Antibody Fv variants against a DUF7678 domain-containing protein from Bacillota

A lysine projecting from a β-strand was the most distinctive residue of this site on the Bacillota DUF7678 domain-containing protein, and the starting antibody surrounded it with aspartates. All structures and binding effects described here were computed, and none was measured.

Target sequence: MWEKGSLLIEGTVVKYWVKHYEEPSEEYGIEGGRISKMELRIGGEVTLSYERGWGKEPEDEISQLAYAILMKKYN

Starting Fv: VH: QVQLVQSGAEVKKPGASVKVSCKAFGYTFTSYAMHWVRQAPGQGLEWVGWIRIFNGKTNYAQKFQGRVTMTRDTSISTAYMELSRLRSDDTAVYYCARNDAYIDSFGIWGQGTMVTVSS VL: DIQMTQSPSSVSASVGDRVTIACRASESVWDDLNWYQQRPGKAPQLLIYAASNLQSGVPSRFSGSGSGTDFTLTINSLQPEDFATYYCQQDFSAPFTFGGGTKLEIK

In silico complex, binder last:
Amino acid sequence: MWEKGSLLIEGTVVKYWVKHYEEPSEEYGIEGGRISKMELRIGGEVTLSYERGWGKEPEDEISQLAYAILMKKYN
Amino acid sequence: QVQLVQSGAEVKKPGASVKVSCKAFGYTFTSYAMHWVRQAPGQGLEWVGWIRIFNGKTNYAQKFQGRVTMTRDTSISTAYMELSRLRSDDTAVYYCARNDAYIDSFGIWGQGTMVTVSS
Amino acid sequence: DIQMTQSPSSVSASVGDRVTIACRASESVWDDLNWYQQRPGKAPQLLIYAASNLQSGVPSRFSGSGSGTDFTLTINSLQPEDFATYYCQQDFSAPFTFGGGTKLEIK
Repeated sequence: MWEKGSLLIEGTVVKYWVKHYEEPSEEYGIEGGRISKMELRIGGEVTLSYERGWGKEPEDEISQLAYAILMKKYN
Repeated sequence: QVQLVQSGAEVKKPGASVKVSCKAFGYTFTSYAMHWVRQAPGQGLEWVGWIRIFNGKTNYAQKFQGRVTMTRDTSISTAYMELSRLRSDDTAVYYCARNDAYIDSFGIWGQGTMVTVSS
Repeated sequence: DIQMTQSPSSVSASVGDRVTIACRASESVWDDLNWYQQRPGKAPQLLIYAASNLQSGVPSRFSGSGSGTDFTLTINSLQPEDFATYYCQQDFSAPFTFGGGTKLEIK
């Protein structure tokens, strides 16, 4: 249900938290997918937050790459 | 061998600035962040901030915002921390520390630089 | 900022004793909690990362446990070299705050 982990992208540690389900949700999922919550942190700063809707979209290249990886893996 | 070597002790008067250097050896300097941590005599550890070496982005603890500047020179694998408008309560040992791969814990520390601020 | 509270602030113990040191975060840090050892006049050294993972080269008599807000460092069968100050630190949210430290002294 919840997955916590880290990615190393171009030498940058990206911590992630993803809540995902077996079934997609048009209302709650990112792009109607299986991920209902996601948070990314770099150096203790939130760089992405989604909780049944966008709180903070990824604005830096590293977070955008991490997001794409996690969407492919869990969504 | 991975190592961080810091510049020597400094004695400063209130109101001055100090710039501490931290030279990295034995690893790809641009692949990590550098953190700065200080410790006043007989006191605990206090996080000052970090600099991401690759792009120079910084994050400072709020109490240092406006007085601290962290920089790096990738050509000589050296990070710097400058603290301005020094006060006597800035007297401390200042450490540089590197995060480890995949985690933000500090596995490698410099030897420390004593900065003494006295009138 | 996330406040880290260590207890006790000091402890006296004998070689061979078991010692536990507590660390509490003011809000959840998940497992993003580290433990450091600092001997007098030396830089800190990492002992435990991510709450319970032993850093390479650290003796197995050290262990960490906990998640969320409550964490412990346990030292089994104290050795003479273990008399030092121990700090917890969260690395979940900047600023990466430390606990106030626990001084472990020989009795």

Numbering runs sequentially along each chain. Antibody residues are marked VH or VL, and all others belong to the target.

That lysine, Lys15, formed salt bridges with VH Asp104, VL Asp32 and VL Asp91. Nearby, VL Trp30 and VL Phe92 lay against Trp17. CDR-H3 reached Ser6 and Leu8, while CDR-H2 and CDR-L3 met the stretch from Gly43 to Glu45. Each variant was made from the running best, initially this Fv, and compared with it.

1. VL Trp30Asp replaced a CDR-L1 indole that rested against Lys4 and Trp17. The variant scored far below the starting Fv and was dropped. It could not be placed reliably on the target, so its contacts were unknown. A carboxylate might seem a good partner for Lys4, but it probably could not replace the broad surface that the indole offered Trp17.

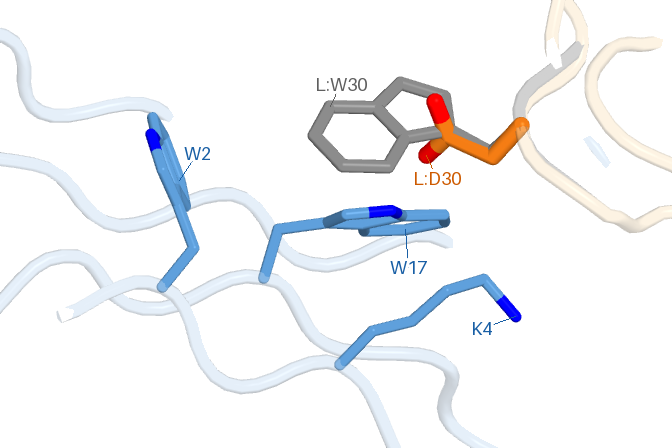
VL Trp30Asp laid onto the earlier pose near Trp2, Lys4 and Trp17, with the old side chain gray, the new one orange and target residues blue. Each close-up shows one of several predicted models, with close polar atoms joined by dashes; the text follows the consensus of the predictions, so the two can differ.

2. VH Arg52Lys/VL Trp30Met changed a CDR-H2 arginine that grazed Thr12 and Ile42, along with the same indole beside Lys4 and Trp17. The pair was predicted to impair binding severely and was discarded. Again, no dependable model of the complex emerged. Loss of the indole was a plausible cause, given the first variant, but the VH mutation could have contributed.

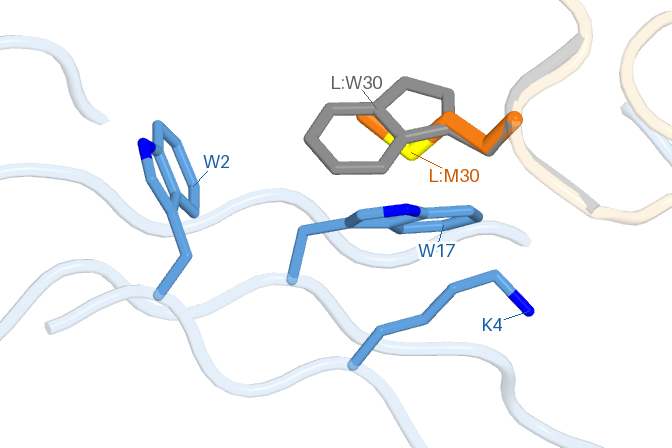
VL Trp30Met laid onto the earlier pose, with target Trp2, Lys4 and Trp17.

3. VH Asn99Lys put a long, positive side chain at a CDR-H3 position that only brushed Val13. It scored far below the starting Fv, which remained the running best. With no trustworthy pose, the contacts offered no explanation. The lysine may have disturbed the loop's shape, or brought unwelcome charge toward a face already carrying Lys4 and Lys15.

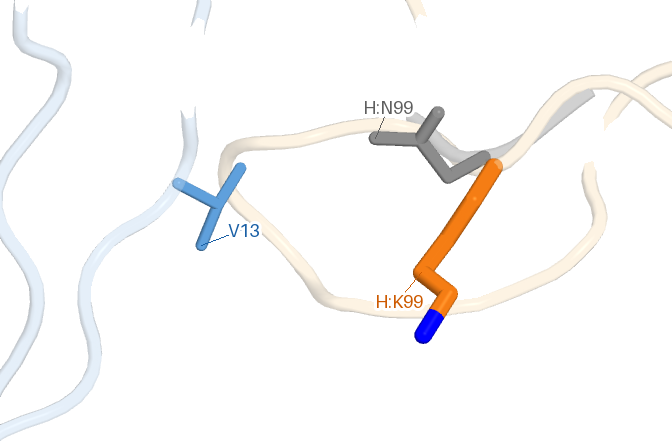
VH Asn99Lys laid onto the earlier pose, with target Val13.

4. VH Arg52Ile exchanged the arginine at the fringe of Thr12 and Ile42 for a branched hydrophobic residue. This was predicted to improve binding greatly, and the variant became the running best. The isoleucine itself still only skimmed those residues. Elsewhere, VH Phe54 gained packing against Glu10 and VH Tyr102 against Leu7, while VL Trp30 and VL Asp31 stopped packing against Lys4. Removing a long, charged side chain probably let the VH loops settle more closely onto the target.

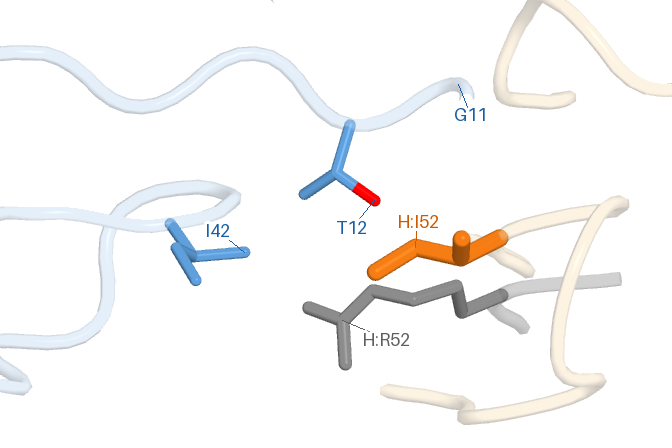
VH Arg52Ile with target Gly11, Thr12 and Ile42.

5. VH Tyr102Ile removed a CDR-H3 ring that lay across Leu7 and Leu8, at a position whose backbone hydrogen-bonded to Ser6. The variant scored below the running best, so the tyrosine stayed. Isoleucine preserved the backbone bond but lost the packing against both leucines. Hydrophobicity alone was apparently insufficient without the reach and flat face of the ring.

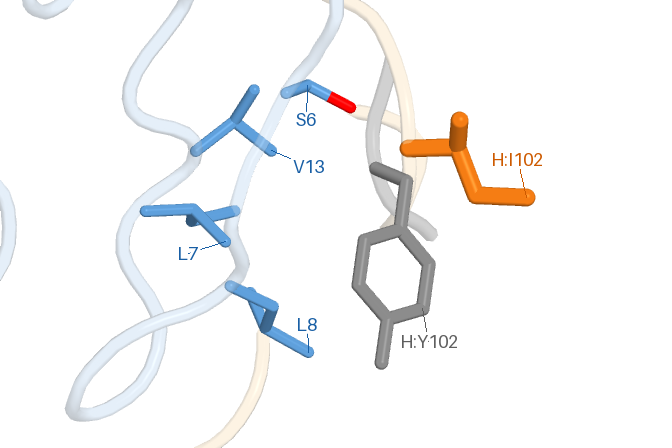
VH Tyr102Ile with target Ser6, Leu7, Leu8 and Val13.

6. VH Ile103Tyr/VL Phe96Tyr altered a CDR-H3 residue in marginal contact with Val13 and a CDR-L3 ring covering Gly43 and Gly44. Predicted binding improved, and both mutations were carried forward. VH Tyr103 remained only lightly in touch with Val13, whereas VL Tyr96 kept the packing and added a hydrogen bond to the Gly44 backbone. Glycines leave their backbone accessible, which suits a ring tipped with a hydroxyl. That bond may have helped, but neither mutation was tested alone.

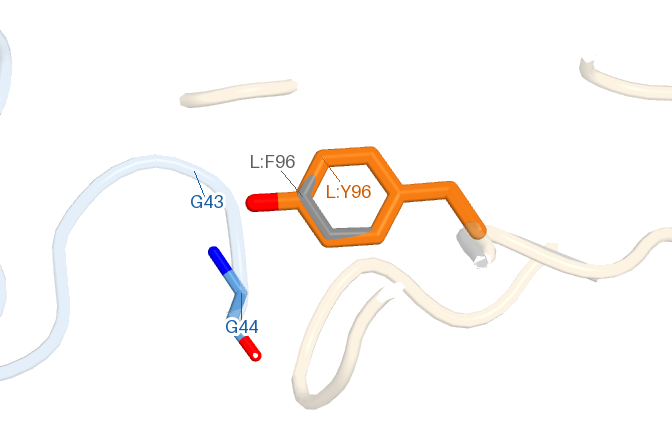
VL Phe96Tyr with target Gly43 and Gly44.

7. VH Phe54Asp/VL Trp30Arg put charges in place of the aromatic residues resting on Glu10 and Trp17, respectively. This combination scored far below the running best and was set aside. VH Asp54 sat near the like charge of Glu10. VL Arg30 still lay against Trp17 and formed a salt bridge with Glu39, but it also approached Arg41. The VL Asp32 bridge to Lys4 and the VH Asn59 packing against Glu45 disappeared. Repulsion at either mutated site could have outweighed the new salt bridge.

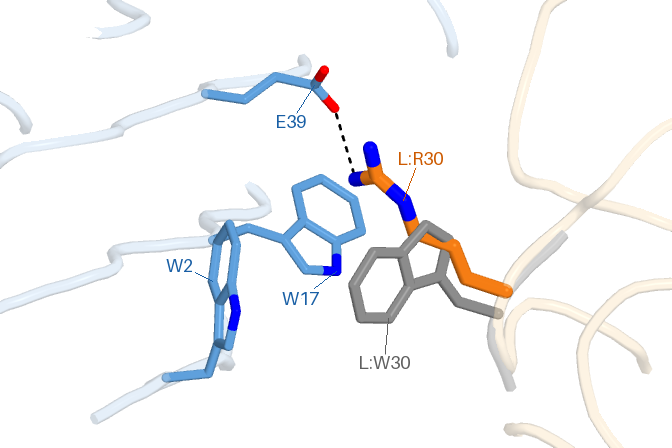
VL Trp30Arg with target Trp2, Trp17 and Glu39.

8. VL Phe92His/VL Tyr96Asn changed two CDR-L3 rings. The first leaned on Trp17 and Arg41, with a backbone hydrogen bond to the latter, and the second covered Gly43 and Gly44 and bonded to the Gly44 backbone. A large loss of binding was predicted, and neither mutation was kept. VL His92 retained the same kinds of contact, but VL Asn96 scarcely reached Gly43. At Glu45, a salt bridge from VH Lys57 was gained and packing from VH Asn59 was lost. Uncovering the glycine loop seemed a likely cost, although the more polar histidine may also have mattered.

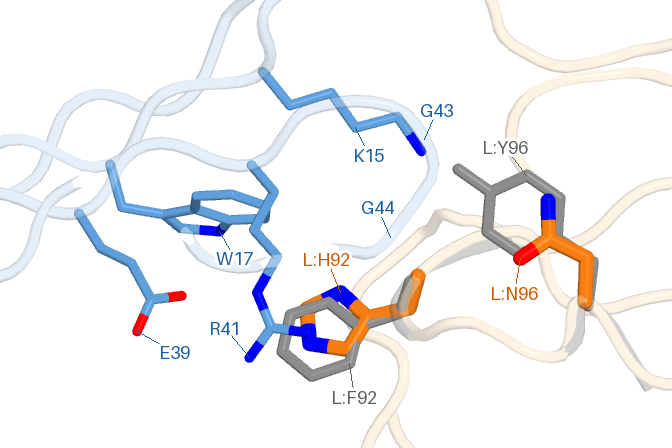
VL Phe92His/VL Tyr96Asn with target Lys15, Trp17, Glu39, Arg41, Gly43 and Gly44.

9. VL Ala94Ser added a hydroxyl to a CDR-L3 residue that sat against Gly44 and shared a backbone-to-backbone hydrogen bond with it. The variant scored about level with the running best, and alanine was retained. Serine kept those contacts and added packing and a hydrogen bond with Glu45. VH Trp50 gained contact with Ile42 and VH Asp104 with Val13, but VH Trp50 lost its bond to Gly43 and VH Asn59 its packing against Glu45. The gains and losses appeared to cancel.

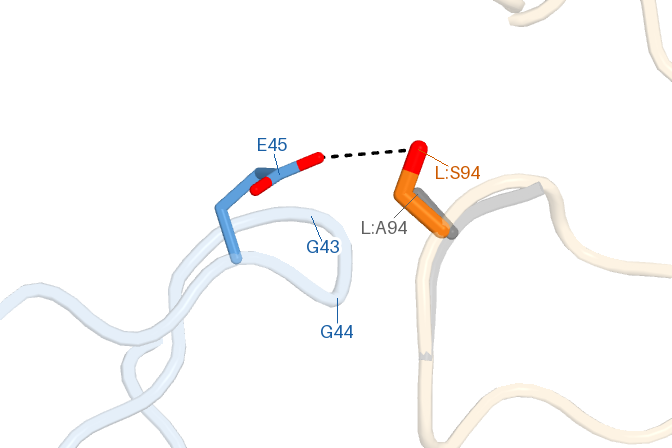
VL Ala94Ser with target Gly43, Gly44 and Glu45.

10. VH Phe54Ser shortened the CDR-H2 side chain lying against Glu10. It was predicted to impair binding and was not adopted. Serine made no lasting contact with the target. Glutamate has a nonpolar stem beneath its charged tip, and the phenyl ring probably made use of a surface that serine could not reach.

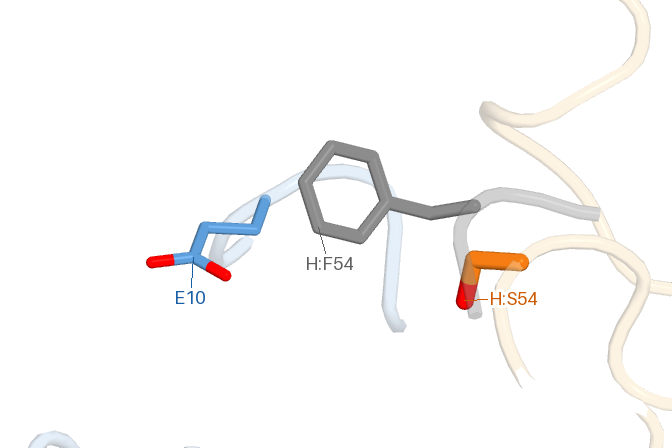
VH Phe54Ser with target Glu10.

11. VL Phe92Gln substituted a flexible amide for the ring that contacted Trp17 and Arg41. The result fell far below the running best, and phenylalanine stayed. Glutamine still met Trp17, kept the backbone bond to Arg41 and added another hydrogen bond to that residue, but no longer packed against it. A flat ring against the arginine was probably worth more than a polar bond for which water could compete.

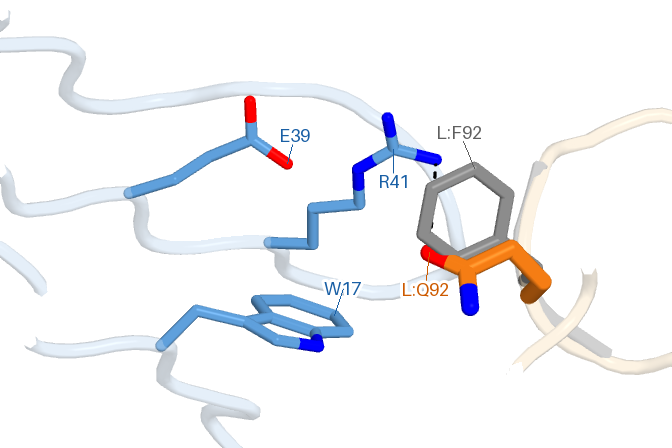
VL Phe92Gln with target Trp17, Glu39 and Arg41.

12. VL Ala94Ile enlarged the residue that touched Gly44 and paired with its backbone. Predicted binding was essentially unchanged, so the running best stood. Isoleucine preserved both interactions, while VH Trp50 gained packing against Ile42 and VH Asn59 lost it against Glu45. Together with the serine result, this suggested that the position contributed mainly through its backbone.

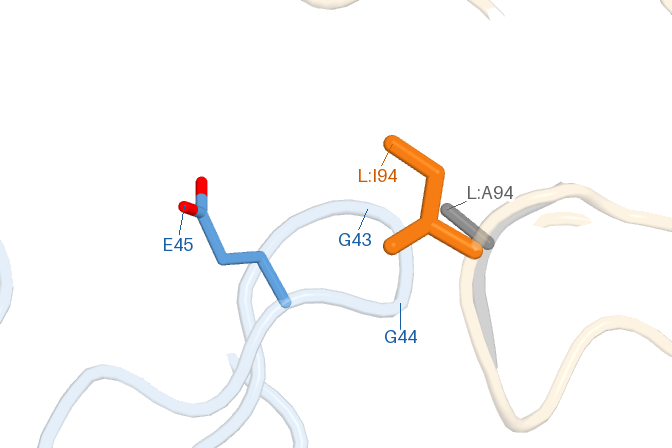
VL Ala94Ile with target Gly43, Gly44 and Glu45.

13. VH Asp104Glu lengthened the CDR-H3 acid that lay against Lys15 and formed a salt bridge with it. The variant scored about the same as the running best and was not taken forward. Glutamate packed against Val13 and Lys15 without the salt bridge, and VL Tyr96 gained a hydrogen bond to the Gly43 backbone. That particular bridge therefore seemed dispensable when the negative charge remained and other contacts formed.

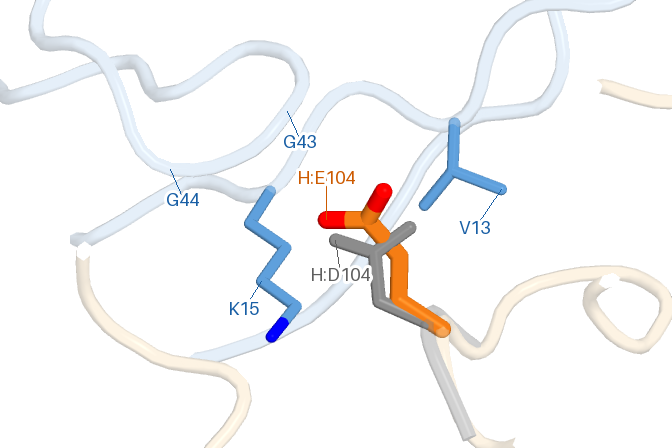
VH Asp104Glu with target Val13, Lys15, Gly43 and Gly44.

14. VH Asp100Gln replaced a CDR-H3 acid that made only glancing contact with Val13. It scored above the running best and took its place. Glutamine was just as peripheral, so the contacts did not explain the gain. An effect on loop shape or a lower cost of shedding water was possible, but neither was demonstrated.

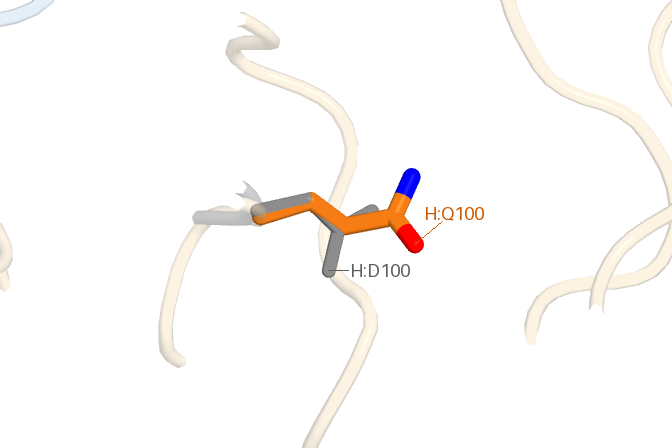
VH Asp100Gln, with no target residue close enough to be drawn.

15. VH Asp104Asn neutralized the acid paired with Lys15 while roughly preserving its size. The mutation was predicted to impair binding and was rejected. Asparagine only grazed Val13 and Lys15, and VL Asp91 also lost its salt bridge and backbone hydrogen bond to Lys15. Since glutamate had been tolerated, negative charge here probably helped hold the lysine within reach of its other partners.

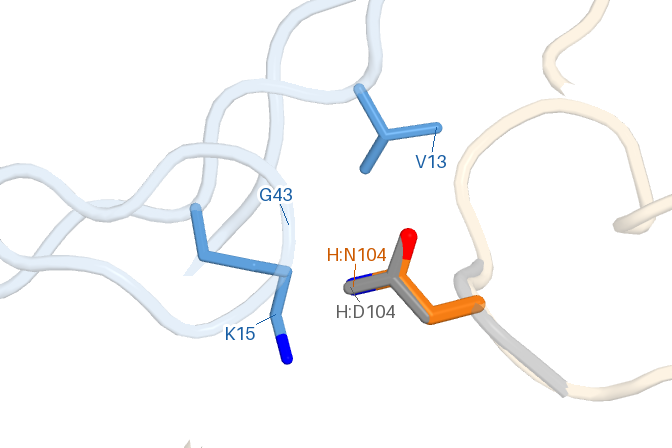
VH Asp104Asn with target Val13, Lys15 and Gly43.

16. VH Tyr102Arg/VL Asp32Phe replaced the ring over Leu7 and Leu8 and the CDR-L1 acid that bridged Lys4 and Lys15. The pair scored below the running best and was dropped. VH Arg102 kept the backbone bond to Ser6 and added a bond to that residue's backbone, but lost the leucine packing. VL Phe32 lay against Lys4, Lys15 and Trp17 without the salt bridges, and VH Asp104 no longer packed against Lys15. Either trade could have accounted for the decline.

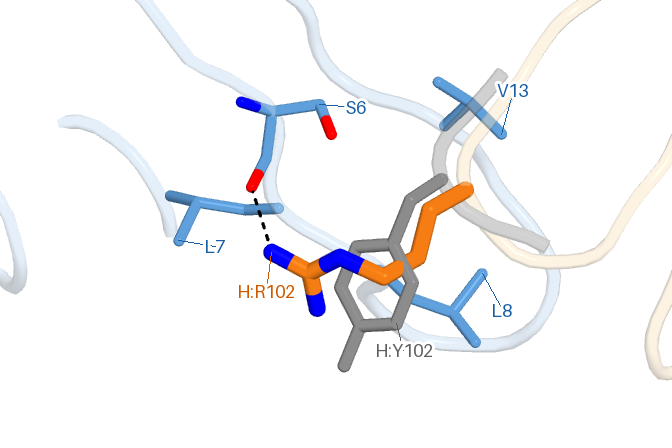
VH Tyr102Arg with target Ser6, Leu7, Leu8 and Val13.

The best design overall was variant 14, which carried VH Arg52Ile/VH Asp100Gln/VH Ile103Tyr/VL Phe96Tyr. It scored far above the starting Fv, and its interface was modelled with confidence.

Final Fv: VH: QVQLVQSGAEVKKPGASVKVSCKAFGYTFTSYAMHWVRQAPGQGLEWVGWIIIFNGKTNYAQKFQGRVTMTRDTSISTAYMELSRLRSDDTAVYYCARNQAYYDSFGIWGQGTMVTVSS VL: DIQMTQSPSSVSASVGDRVTIACRASESVWDDLNWYQQRPGKAPQLLIYAASNLQSGVPSRFSGSGSGTDFTLTINSLQPEDFATYYCQQDFSAPYTFGGGTKLEIK

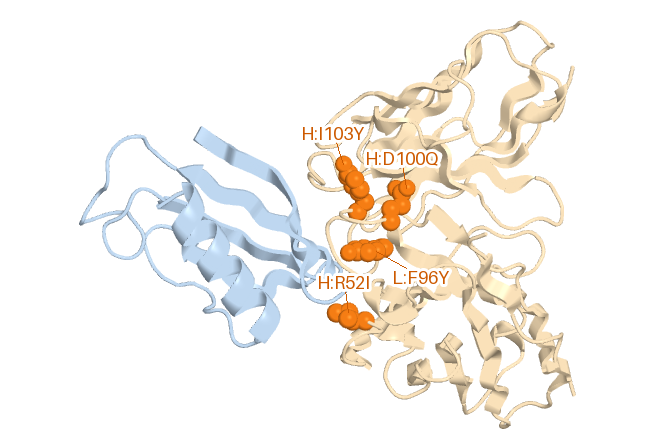
The whole final complex, with the target pale blue, the Fv pale orange and the side chains that differ from the start as orange spheres.

Taken together, the predictions favored acidic residues around the target's lysines, flanked by aromatic packing. VL Asp31 and VL Asp32 met Lys4, while VL Asp32, VL Asp91 and an acid at VH 104 surrounded Lys15. The preferred rings were VL Trp30 against Trp17, VL Phe92 against Trp17 and Arg41, VH Tyr102 over Leu7 and Leu8, and VH Phe54 against Glu10. VH Trp50, VH Asn59, VL Tyr96 and the backbone of VL 94 held the stretch from Gly43 to Glu45, with alanine, serine and isoleucine all tolerated at VL 94. At the margins, the predictions favored isoleucine at VH 52 and glutamine at VH 100 over the original charged residues. They argued against lysine at VH 99, neutralizing VH 104, placing like charges beside Glu10 or Arg41, and giving up an interface ring, even in exchange for a new hydrogen bond or salt bridge.